# Substitutions in an antibody Fv against a bacterial DUF5666 domain-containing protein

Target sequence: MKRLQGVITFKDIGRGTWEFLSKDGQRYEIVGGDESLYQDGQQVTIRGNILKDAMSAGNIGPIFEVQSIED

Starting Fv: VH: EVQLVESGGGLVKPGGSLKLSCAASGFTFSRYDMSWVRQTPEKRLEWVATIQAYLGRTYYPDSVKGRFTISRDNAKNSLYLQMSSLRSEDTAMYYCAREYSPAQIYYGMQYWGQGTSVTVSS VL: EIVLTQSPALMAASPGEKVTITCSVSLSIGTRYFFWYQQKSETSPKPWIYGASKLASGVPVRFSGSGSGTSYSLTISSMEAEDAATYYCQQSQTFPMTFGGGTKLEIK

Here is the predicted structure of the unmutated complex.
Amino acid sequence: MKRLQGVITFKDIGRGTWEFLSKDGQRYEIVGGDESLYQDGQQVTIRGNILKDAMSAGNIGPIFEVQSIED
Amino acid sequence: EVQLVESGGGLVKPGGSLKLSCAASGFTFSRYDMSWVRQTPEKRLEWVATIQAYLGRTYYPDSVKGRFTISRDNAKNSLYLQMSSLRSEDTAMYYCAREYSPAQIYYGMQYWGQGTSVTVSS
Amino acid sequence: EIVLTQSPALMAASPGEKVTITCSVSLSIGTRYFFWYQQKSETSPKPWIYGASKLASGVPVRFSGSGSGTSYSLTISSMEAEDAATYYCQQSQTFPMTFGGGTKLEIK
């Protein structure tokens, strides 16, 4: 279980893709979690796991499956 | 329970126009990407249009681009397909489909309506 | 455009036989964008297997899906009469979203 802090951004790539820019500079495509997570420009702390062998459609970076959101 | 009910199909001459409707219920309509998919008399499934929930962007294959317009009215829980310059190859059963939301890991058409039939013939 | 090629187009199986149908994808895709649908005569398609391997709600456990990249399969471990239907694969990764041509599965 990894904990990441950063910013969620909608990217108009392919069918539309949600990117998370972590404070350490790593970019992720995010999936899962609560639907309230998916707001452009939202700053959050998320917990979850990197999906093994998964490919981002937009070539953003690793895919991170959100399991919970910290306030 | 999720329900999608299409209407507005019928017989139209080539070059004509038709507007399809899809009434949605049992879910928060505004949160989901919505699509039209058609099935030809030869039973081929063809994607026709998608309208994105978040930004409302619309997407079409080249075969219908410029002739078909997908739209939605979130206040009425309704999806529409305006078809114009119809051709015989547009003859098909037209399905309304709900796609998965971005919060879901897997994408695809999770729910399908019963379909409405469109016949384009002289 | 990503082309999906299903094989076979038509097959029949006796009750209890193992059935495998395949879907070849012209460009590698992620499994989370790969679907199977079941369609019976006079009805709309039904989601059957999502994410290449996950059974949709209500799908019997005798069904399974596997594959990745460009090669996917749907397997029925023991054919039953109710499994006679047409099965379609689909990719939803890249527009235009595309479907396979279908596999019509009949009971012997």

Numbering is sequential along each chain. Antibody residues carry a VH or VL label, and all others belong to the target. Every structure here was modeled, so each effect on binding is a prediction rather than a measurement.

The site spanned strands and loops, with Glu35 in a helix. It offered charged side chains (Asp12, Arg15, Glu29, Glu35), aromatic rings (Phe10, Trp18, Tyr38) and aliphatic surface such as Val31. The starting Fv formed salt bridges from VH Arg57 to Asp12, VH Glu99 to Arg15, VL Arg32 to Glu29 and VH Arg31 to Glu35.

Each trial modified the incumbent, the best design so far, and was compared with it. Only advantageous changes were carried forward.

## Trial 1: VH I105P

VH Ile105, in CDR-H3, lay against target Val31 and Glu65. Proline was predicted to be tolerated. It kept Val31 but lost Glu65, while VH Ala103 slipped off Tyr38. Those lost contacts apparently contributed little, and the starting design remained the incumbent.

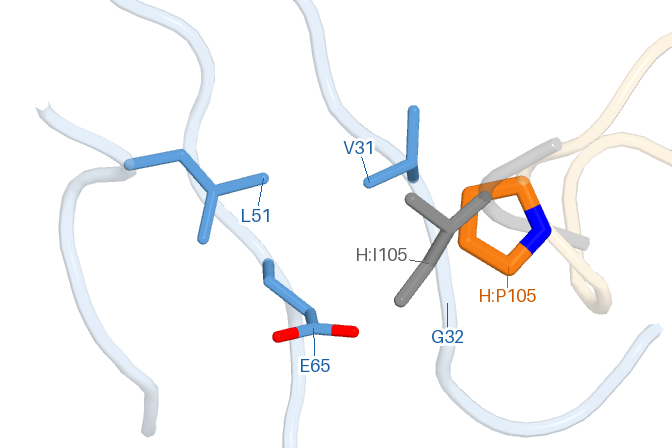
VH I105P near Val31, Leu51 and Glu65, with the old side chain gray, the new one orange and target residues blue. Only one of the repeated predictions is pictured each time, with dashes for its possible hydrogen bonds; only those that persist from model to model count as bonds in the text.

## Trial 2: VL Y33R

VL Tyr33, in CDR-L1, only grazed target Glu29, Met55 and Ala57. The move to arginine was predicted to be damaging, and the complex could not be modeled reliably. Such light contacts did not explain the loss, though the ring may have supported its own loop.

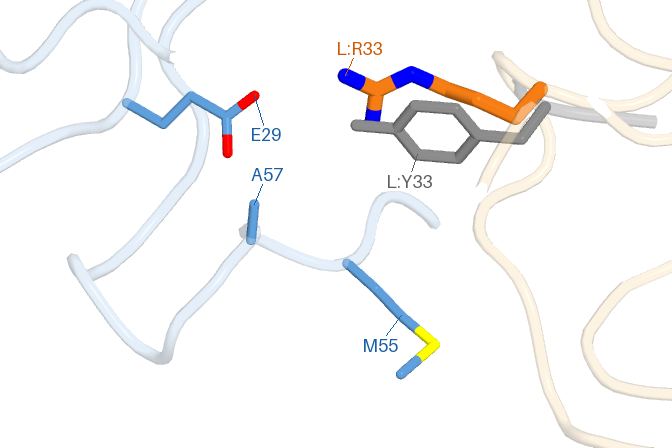
VL Y33R with target Glu29, Met55 and Ala57.

## Trial 3: VH A103S

VH Ala103, in CDR-H3, rested against target Glu35 and Tyr38. Serine was predicted to be tolerated. It stayed against Glu35 and hydrogen-bonded to it, but left Tyr38. A surface hydrogen bond competes with water, which may be why the exchange brought no net gain.

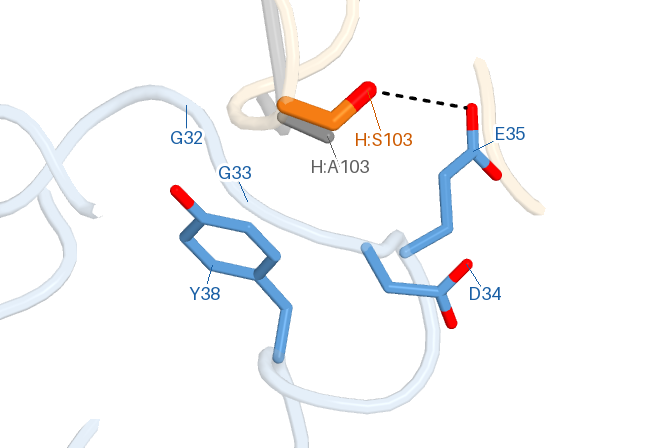
VH A103S beside the target stretch from Gly32 to Glu35, and Tyr38.

## Trial 4: VH R57I

VH Arg57, in CDR-H2, lay along target Asp12 and formed a salt bridge with it. Isoleucine was predicted to be damaging. No trustworthy binding arrangement emerged, so the cause was uncertain, but a hydrocarbon side chain could not have supplied the charge that complemented Asp12.

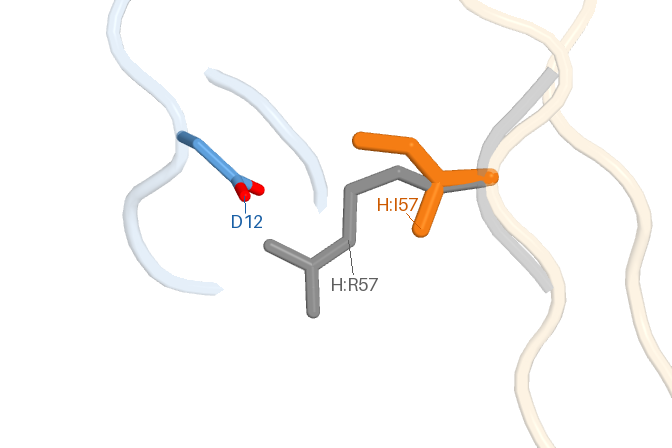
VH R57I with target Asp12.

## Trial 5: VL S92L

VL Ser92, in CDR-L3, hydrogen-bonded to target Arg15 through its backbone. Modeling indicated that leucine was tolerated. The bond survived, as main-chain bonds often do when a side chain changes. Leucine also leaned against Arg15, and VH Arg31 settled against Glu35, without evident benefit.

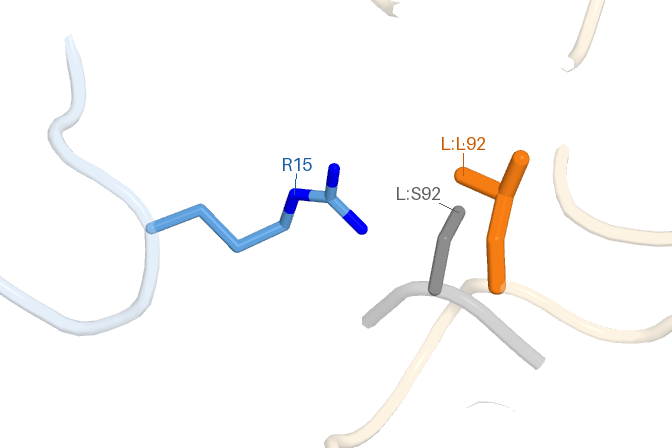
VL S92L with target Arg15.

## Trial 6: VH R31K

VH Arg31, in CDR-H1, formed a salt bridge with target Glu35. Lysine was predicted to be tolerated. It touched Glu35 without the bridge, and VH Tyr59 gained a hydrogen bond to the Gly14 backbone. Either the bridge was worth little, or the retained charge and new bond compensated.

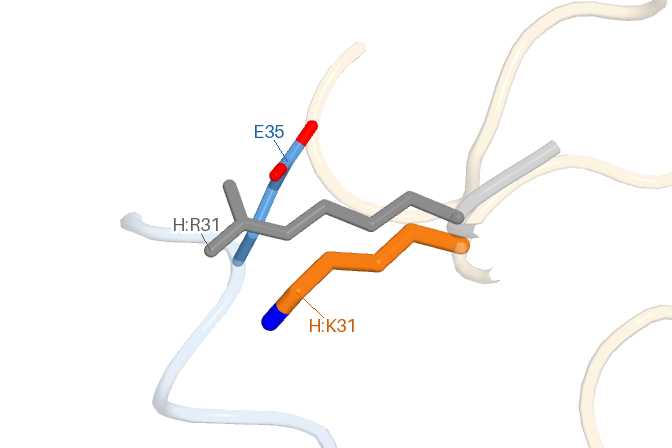
VH R31K with target Glu35.

## Trial 7: VH Y54F

VH Tyr54, in CDR-H2, sat against target Phe10, Trp18 and Asp40. Removing its hydroxyl was predicted to be tolerated. Phenylalanine held on to Trp18 alone, while VH Ile105 gained contact with Gly32. The ring probably mattered more than the hydroxyl.

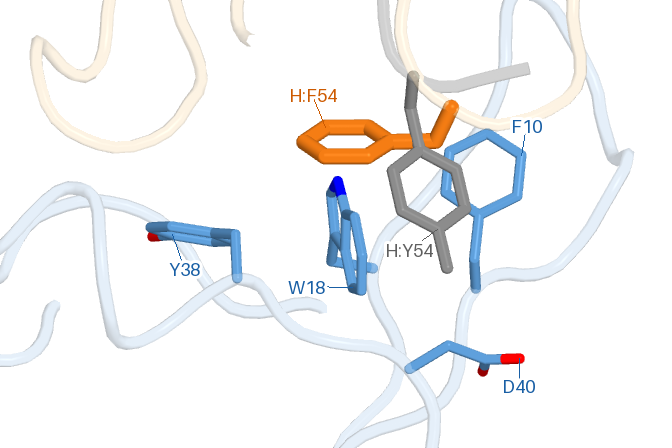
VH Y54F among target Phe10, Trp18, Tyr38 and Asp40.

## Trial 8: VL F95T

VL Phe95, in CDR-L3, lay against target Arg15. The prediction for threonine was that it was tolerated. It still touched Arg15, as VH Tyr59 now did, although VH Ala103 lost Tyr38. An aromatic ring seemed dispensable here, perhaps because a neighbor helped cover the arginine.

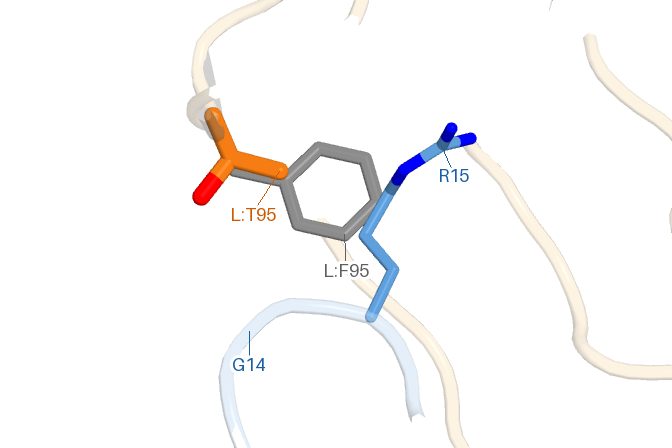
VL F95T with target Gly14 and Arg15.

## Trial 9: VH I105L

VH Ile105, still against target Val31 and Glu65, was exchanged for its isomer leucine. This was predicted to be advantageous, and the variant became the incumbent.

Leucine lay against Leu51 and Ile63 instead. The gain came even though VH Pro102 lost Trp18 and Tyr38, and VH Ala103 lost Glu35. Branching farther from the backbone probably let leucine reach a hydrophobic patch that neither isoleucine nor proline had engaged.

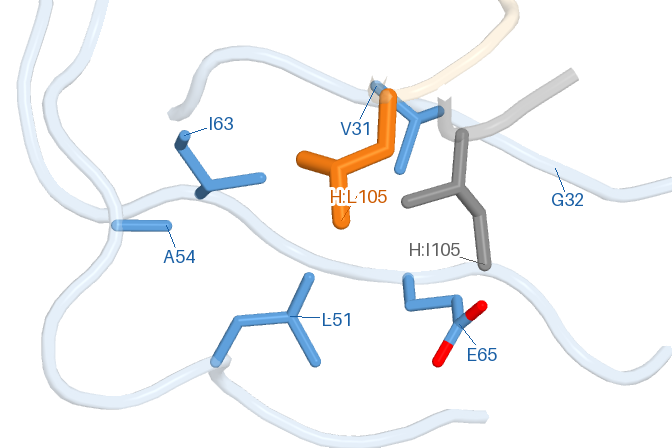
VH I105L among target Val31, Leu51, Ile63 and Glu65.

## Trial 10: VH L55N

In the new incumbent, VH Leu55 of CDR-H2 contacted target Phe10 and Asp12. Asparagine was predicted to be damaging. It scarcely reached Phe10, and several other contacts loosened, including VH Gln52 with Phe10 and VH Leu105 with Ile63, although VH Pro102 regained Trp18 and Tyr38. A polar amide was probably poor cover for the Phe10 ring.

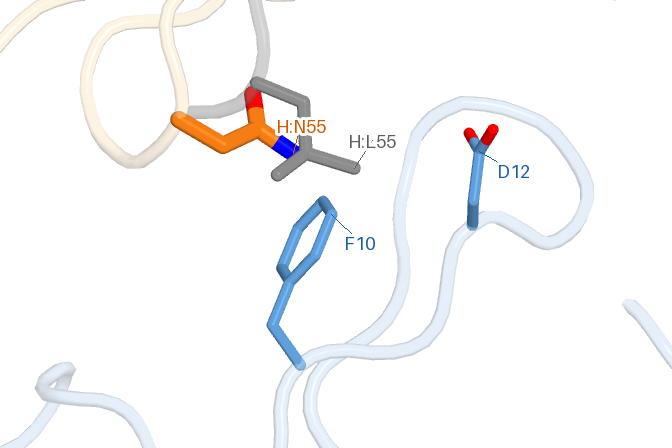
VH L55N with target Phe10 and Asp12.

## Trial 11: VH T50P, VH L55F, VH L105F and VL Y33G

VH Thr50, in CDR-H2, had no persistent target contact. VH Leu55 touched Phe10 and Asp12, VH Leu105 touched Leu51 and Ile63, and VL Tyr33 brushed Ala57. Together, the four substitutions were predicted to be damaging.

Both phenylalanines kept their predecessors' partners, and VH Phe105 added Val31. Neither the proline nor the glycine engaged the target. Losses elsewhere included the salt bridge from VH Arg31 to Glu35. Proline restricts a backbone and glycine loosens it, so the loops may have been disturbed, but no single substitution could be blamed.

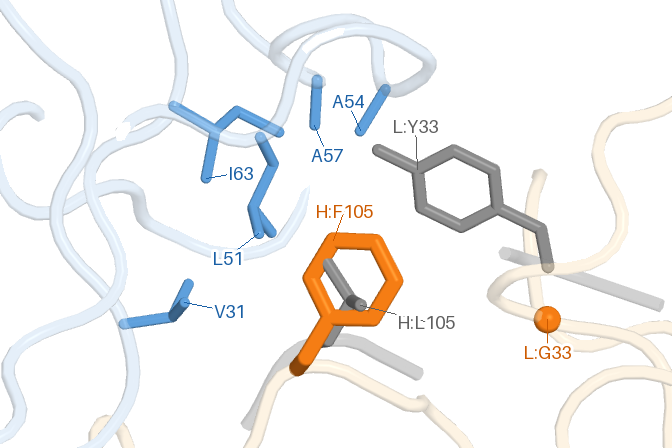
VH L105F and VL Y33G with target Val31, Leu51, Ala54, Ala57 and Ile63.

## Trial 12: VH Y54Q

VH Tyr54, against target Phe10, Trp18 and Asp40, was next changed to glutamine. The substitution was predicted to be damaging. Only Trp18 remained in contact, and among other shifts VH Arg31 lost its bridge to Glu35. The tolerated phenylalanine had also kept only Trp18, so the difference probably lay in having a flat, nonpolar ring there.

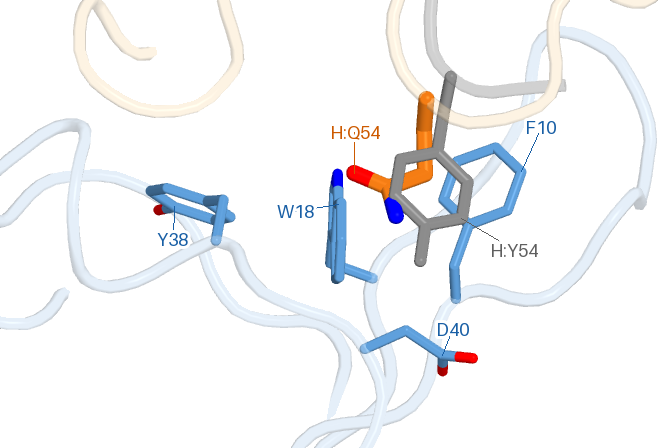
VH Y54Q among target Phe10, Trp18, Tyr38 and Asp40.

## Trial 13: VH Y59D

VH Tyr59, in CDR-H2, made only glancing contact with target Asp12. Aspartate was nevertheless predicted to be damaging. It found no lasting partner. Although VH Tyr54 and VH Arg57 gained hydrogen bonds, VH Ala103 lost its backbone bond to Gly32 and VH Leu105 left Ile63. Repulsion from Asp12 was a plausible cause.

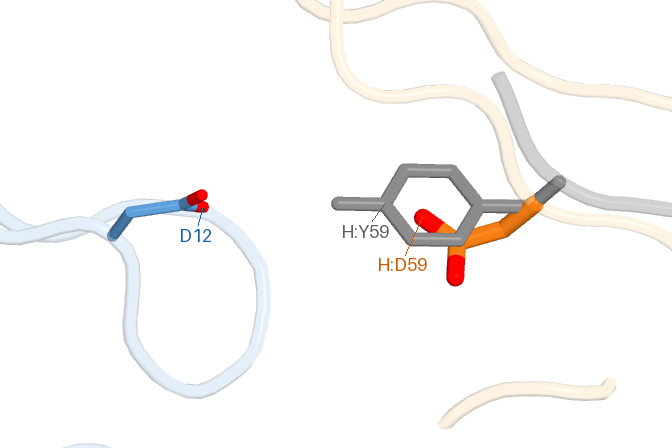
VH Y59D with target Asp12.

## Trial 14: VL R32F

VL Arg32, in CDR-L1, formed a salt bridge with target Glu29 and a hydrogen bond to the Met55 backbone. Modeling marked phenylalanine as damaging. The ring lay against Val31 and Leu51, while VH Leu105 lost Leu51. It apparently gave up the arginine's polar bonds only to compete for surface already covered.

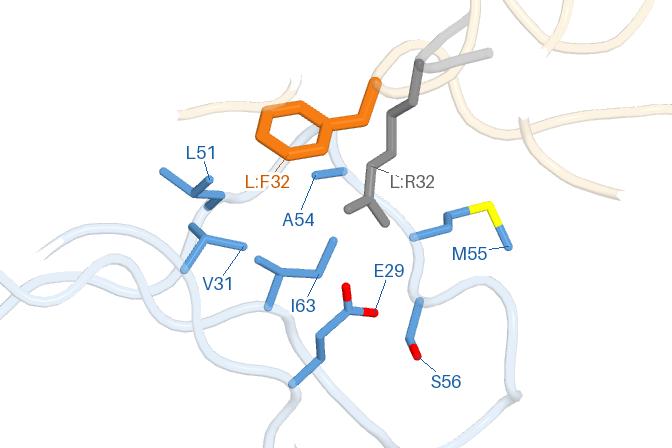
VL R32F with target Glu29, Val31, Leu51 and Met55.

## Trial 15: VH Q52R, VH A103L, VL G30Y and VL F95Y

VH Gln52, in CDR-H2, now touched target Phe10. VH Ala103 touched Tyr38 and shared a backbone hydrogen bond with Gly32. VL Gly30, in CDR-L1, had no regular partner, and VL Phe95 lay against Arg15. The combination was predicted to be advantageous and became the incumbent.

VH Arg52 formed a salt bridge with Asp12, hydrogen-bonded to the Gly14 and Arg15 backbone, and lay along Arg15. VH Leu103 covered Asp34, Glu35 and Tyr38. VL Tyr30 reached Met55, Ser56 and Ala57, and VL Tyr95 added a hydrogen bond to Arg15. Nearby, VH Pro102 gained contact with Trp18 and backbone bonds to Gly32 and Tyr38.

Better charge pairing and wider coverage probably outweighed the losses, which included the bond from VL Arg32 to Met55. The four contributions could not be separated.

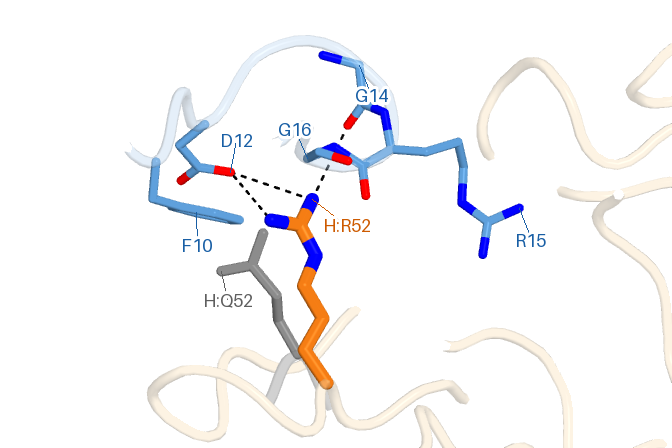
VH Q52R with target Phe10, Asp12, Gly14, Arg15 and Gly16.

## Trial 16: VL M97L

VL Met97, in CDR-L3, just skimmed target Arg15. Leucine was predicted to be advantageous and was carried forward. It settled against Arg15, and VH Arg52 gained contact with Phe10. The branched, less flexible side chain probably fitted more snugly against the arginine.

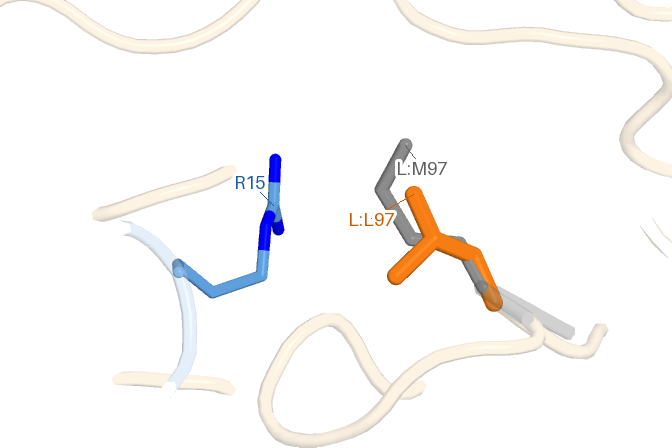
VL M97L with target Arg15.

## Trial 17: VH Y107K

VH Tyr107, in CDR-H3, lay against target Arg15. Lysine was predicted to be damaging. It bonded to Arg15 through its backbone but lost the packing. Despite new hydrogen bonds elsewhere, VH Pro102 lost Trp18 and its bonds to Gly32 and Tyr38. Replacing a ring with a positive charge beside an arginine was the likely problem.

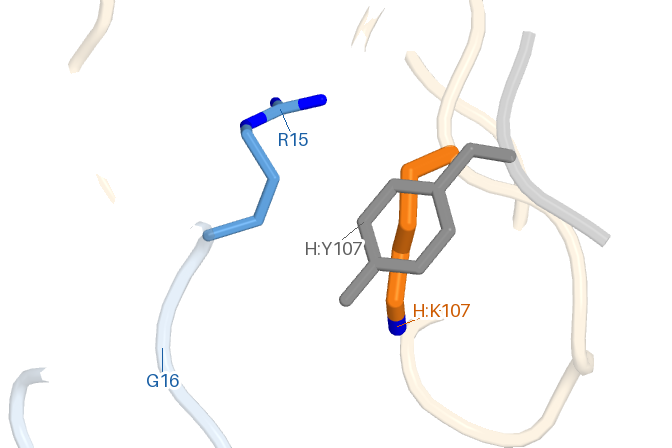
VH Y107K with target Arg15 and Gly16.

## The resulting design

The best design came from trial 16 and carried VH Q52R, A103L and I105L with VL G30Y, F95Y and M97L. It was predicted to be far better than the starting Fv, and its interface was modeled with confidence.

Final Fv: VH: EVQLVESGGGLVKPGGSLKLSCAASGFTFSRYDMSWVRQTPEKRLEWVATIRAYLGRTYYPDSVKGRFTISRDNAKNSLYLQMSSLRSEDTAMYYCAREYSPLQLYYGMQYWGQGTSVTVSS VL: EIVLTQSPALMAASPGEKVTITCSVSLSIYTRYFFWYQQKSETSPKPWIYGASKLASGVPVRFSGSGSGTSYSLTISSMEAEDAATYYCQQSQTYPLTFGGGTKLEIK

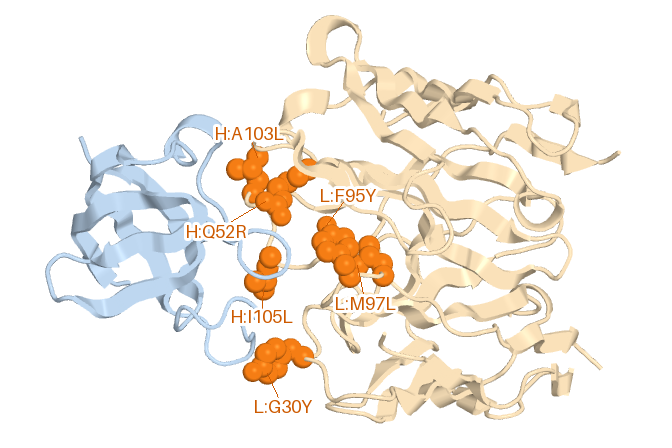
The whole final complex, with the target pale blue, the Fv pale orange and side chains that differ from the start as orange spheres.

## What the predictions favored against this target

Target Arg15 was the hub. The predictions favored surrounding it with a carboxylate at VH Glu99, rings at VH Tyr107 and VL Tyr95, a compact hydrophobe at VL Leu97 and hydrogen bonds from VL Ser92. VL positions 92 and 95 had also accepted other side chains.

The target's acids suited arginines: VH Arg57 and VH Arg52 at Asp12, and VL Arg32 at Glu29. VH Arg31, at Glu35, could also be lysine.

Nonpolar surface called for well-shaped nonpolar partners: an aromatic ring at VH position 54 against Trp18, a hydrophobe at VH position 55 near Phe10, and leucine at VH position 105 against Leu51 and Ile63. VH Pro102, VH Leu103 and VL Tyr30 extended the coverage to Tyr38 and the Met55 loop, although the last two, like VH Arg52 and VL Tyr95, were tested only as part of a group.

The predictions argued against removing VH Arg57 or VL Arg32, placing polar amides at VH positions 54 and 55, and putting like charges beside Asp12 or Arg15. They also favored keeping VL Tyr33, which looked marginal at first but ended up hydrogen-bonded to the Ala57 backbone.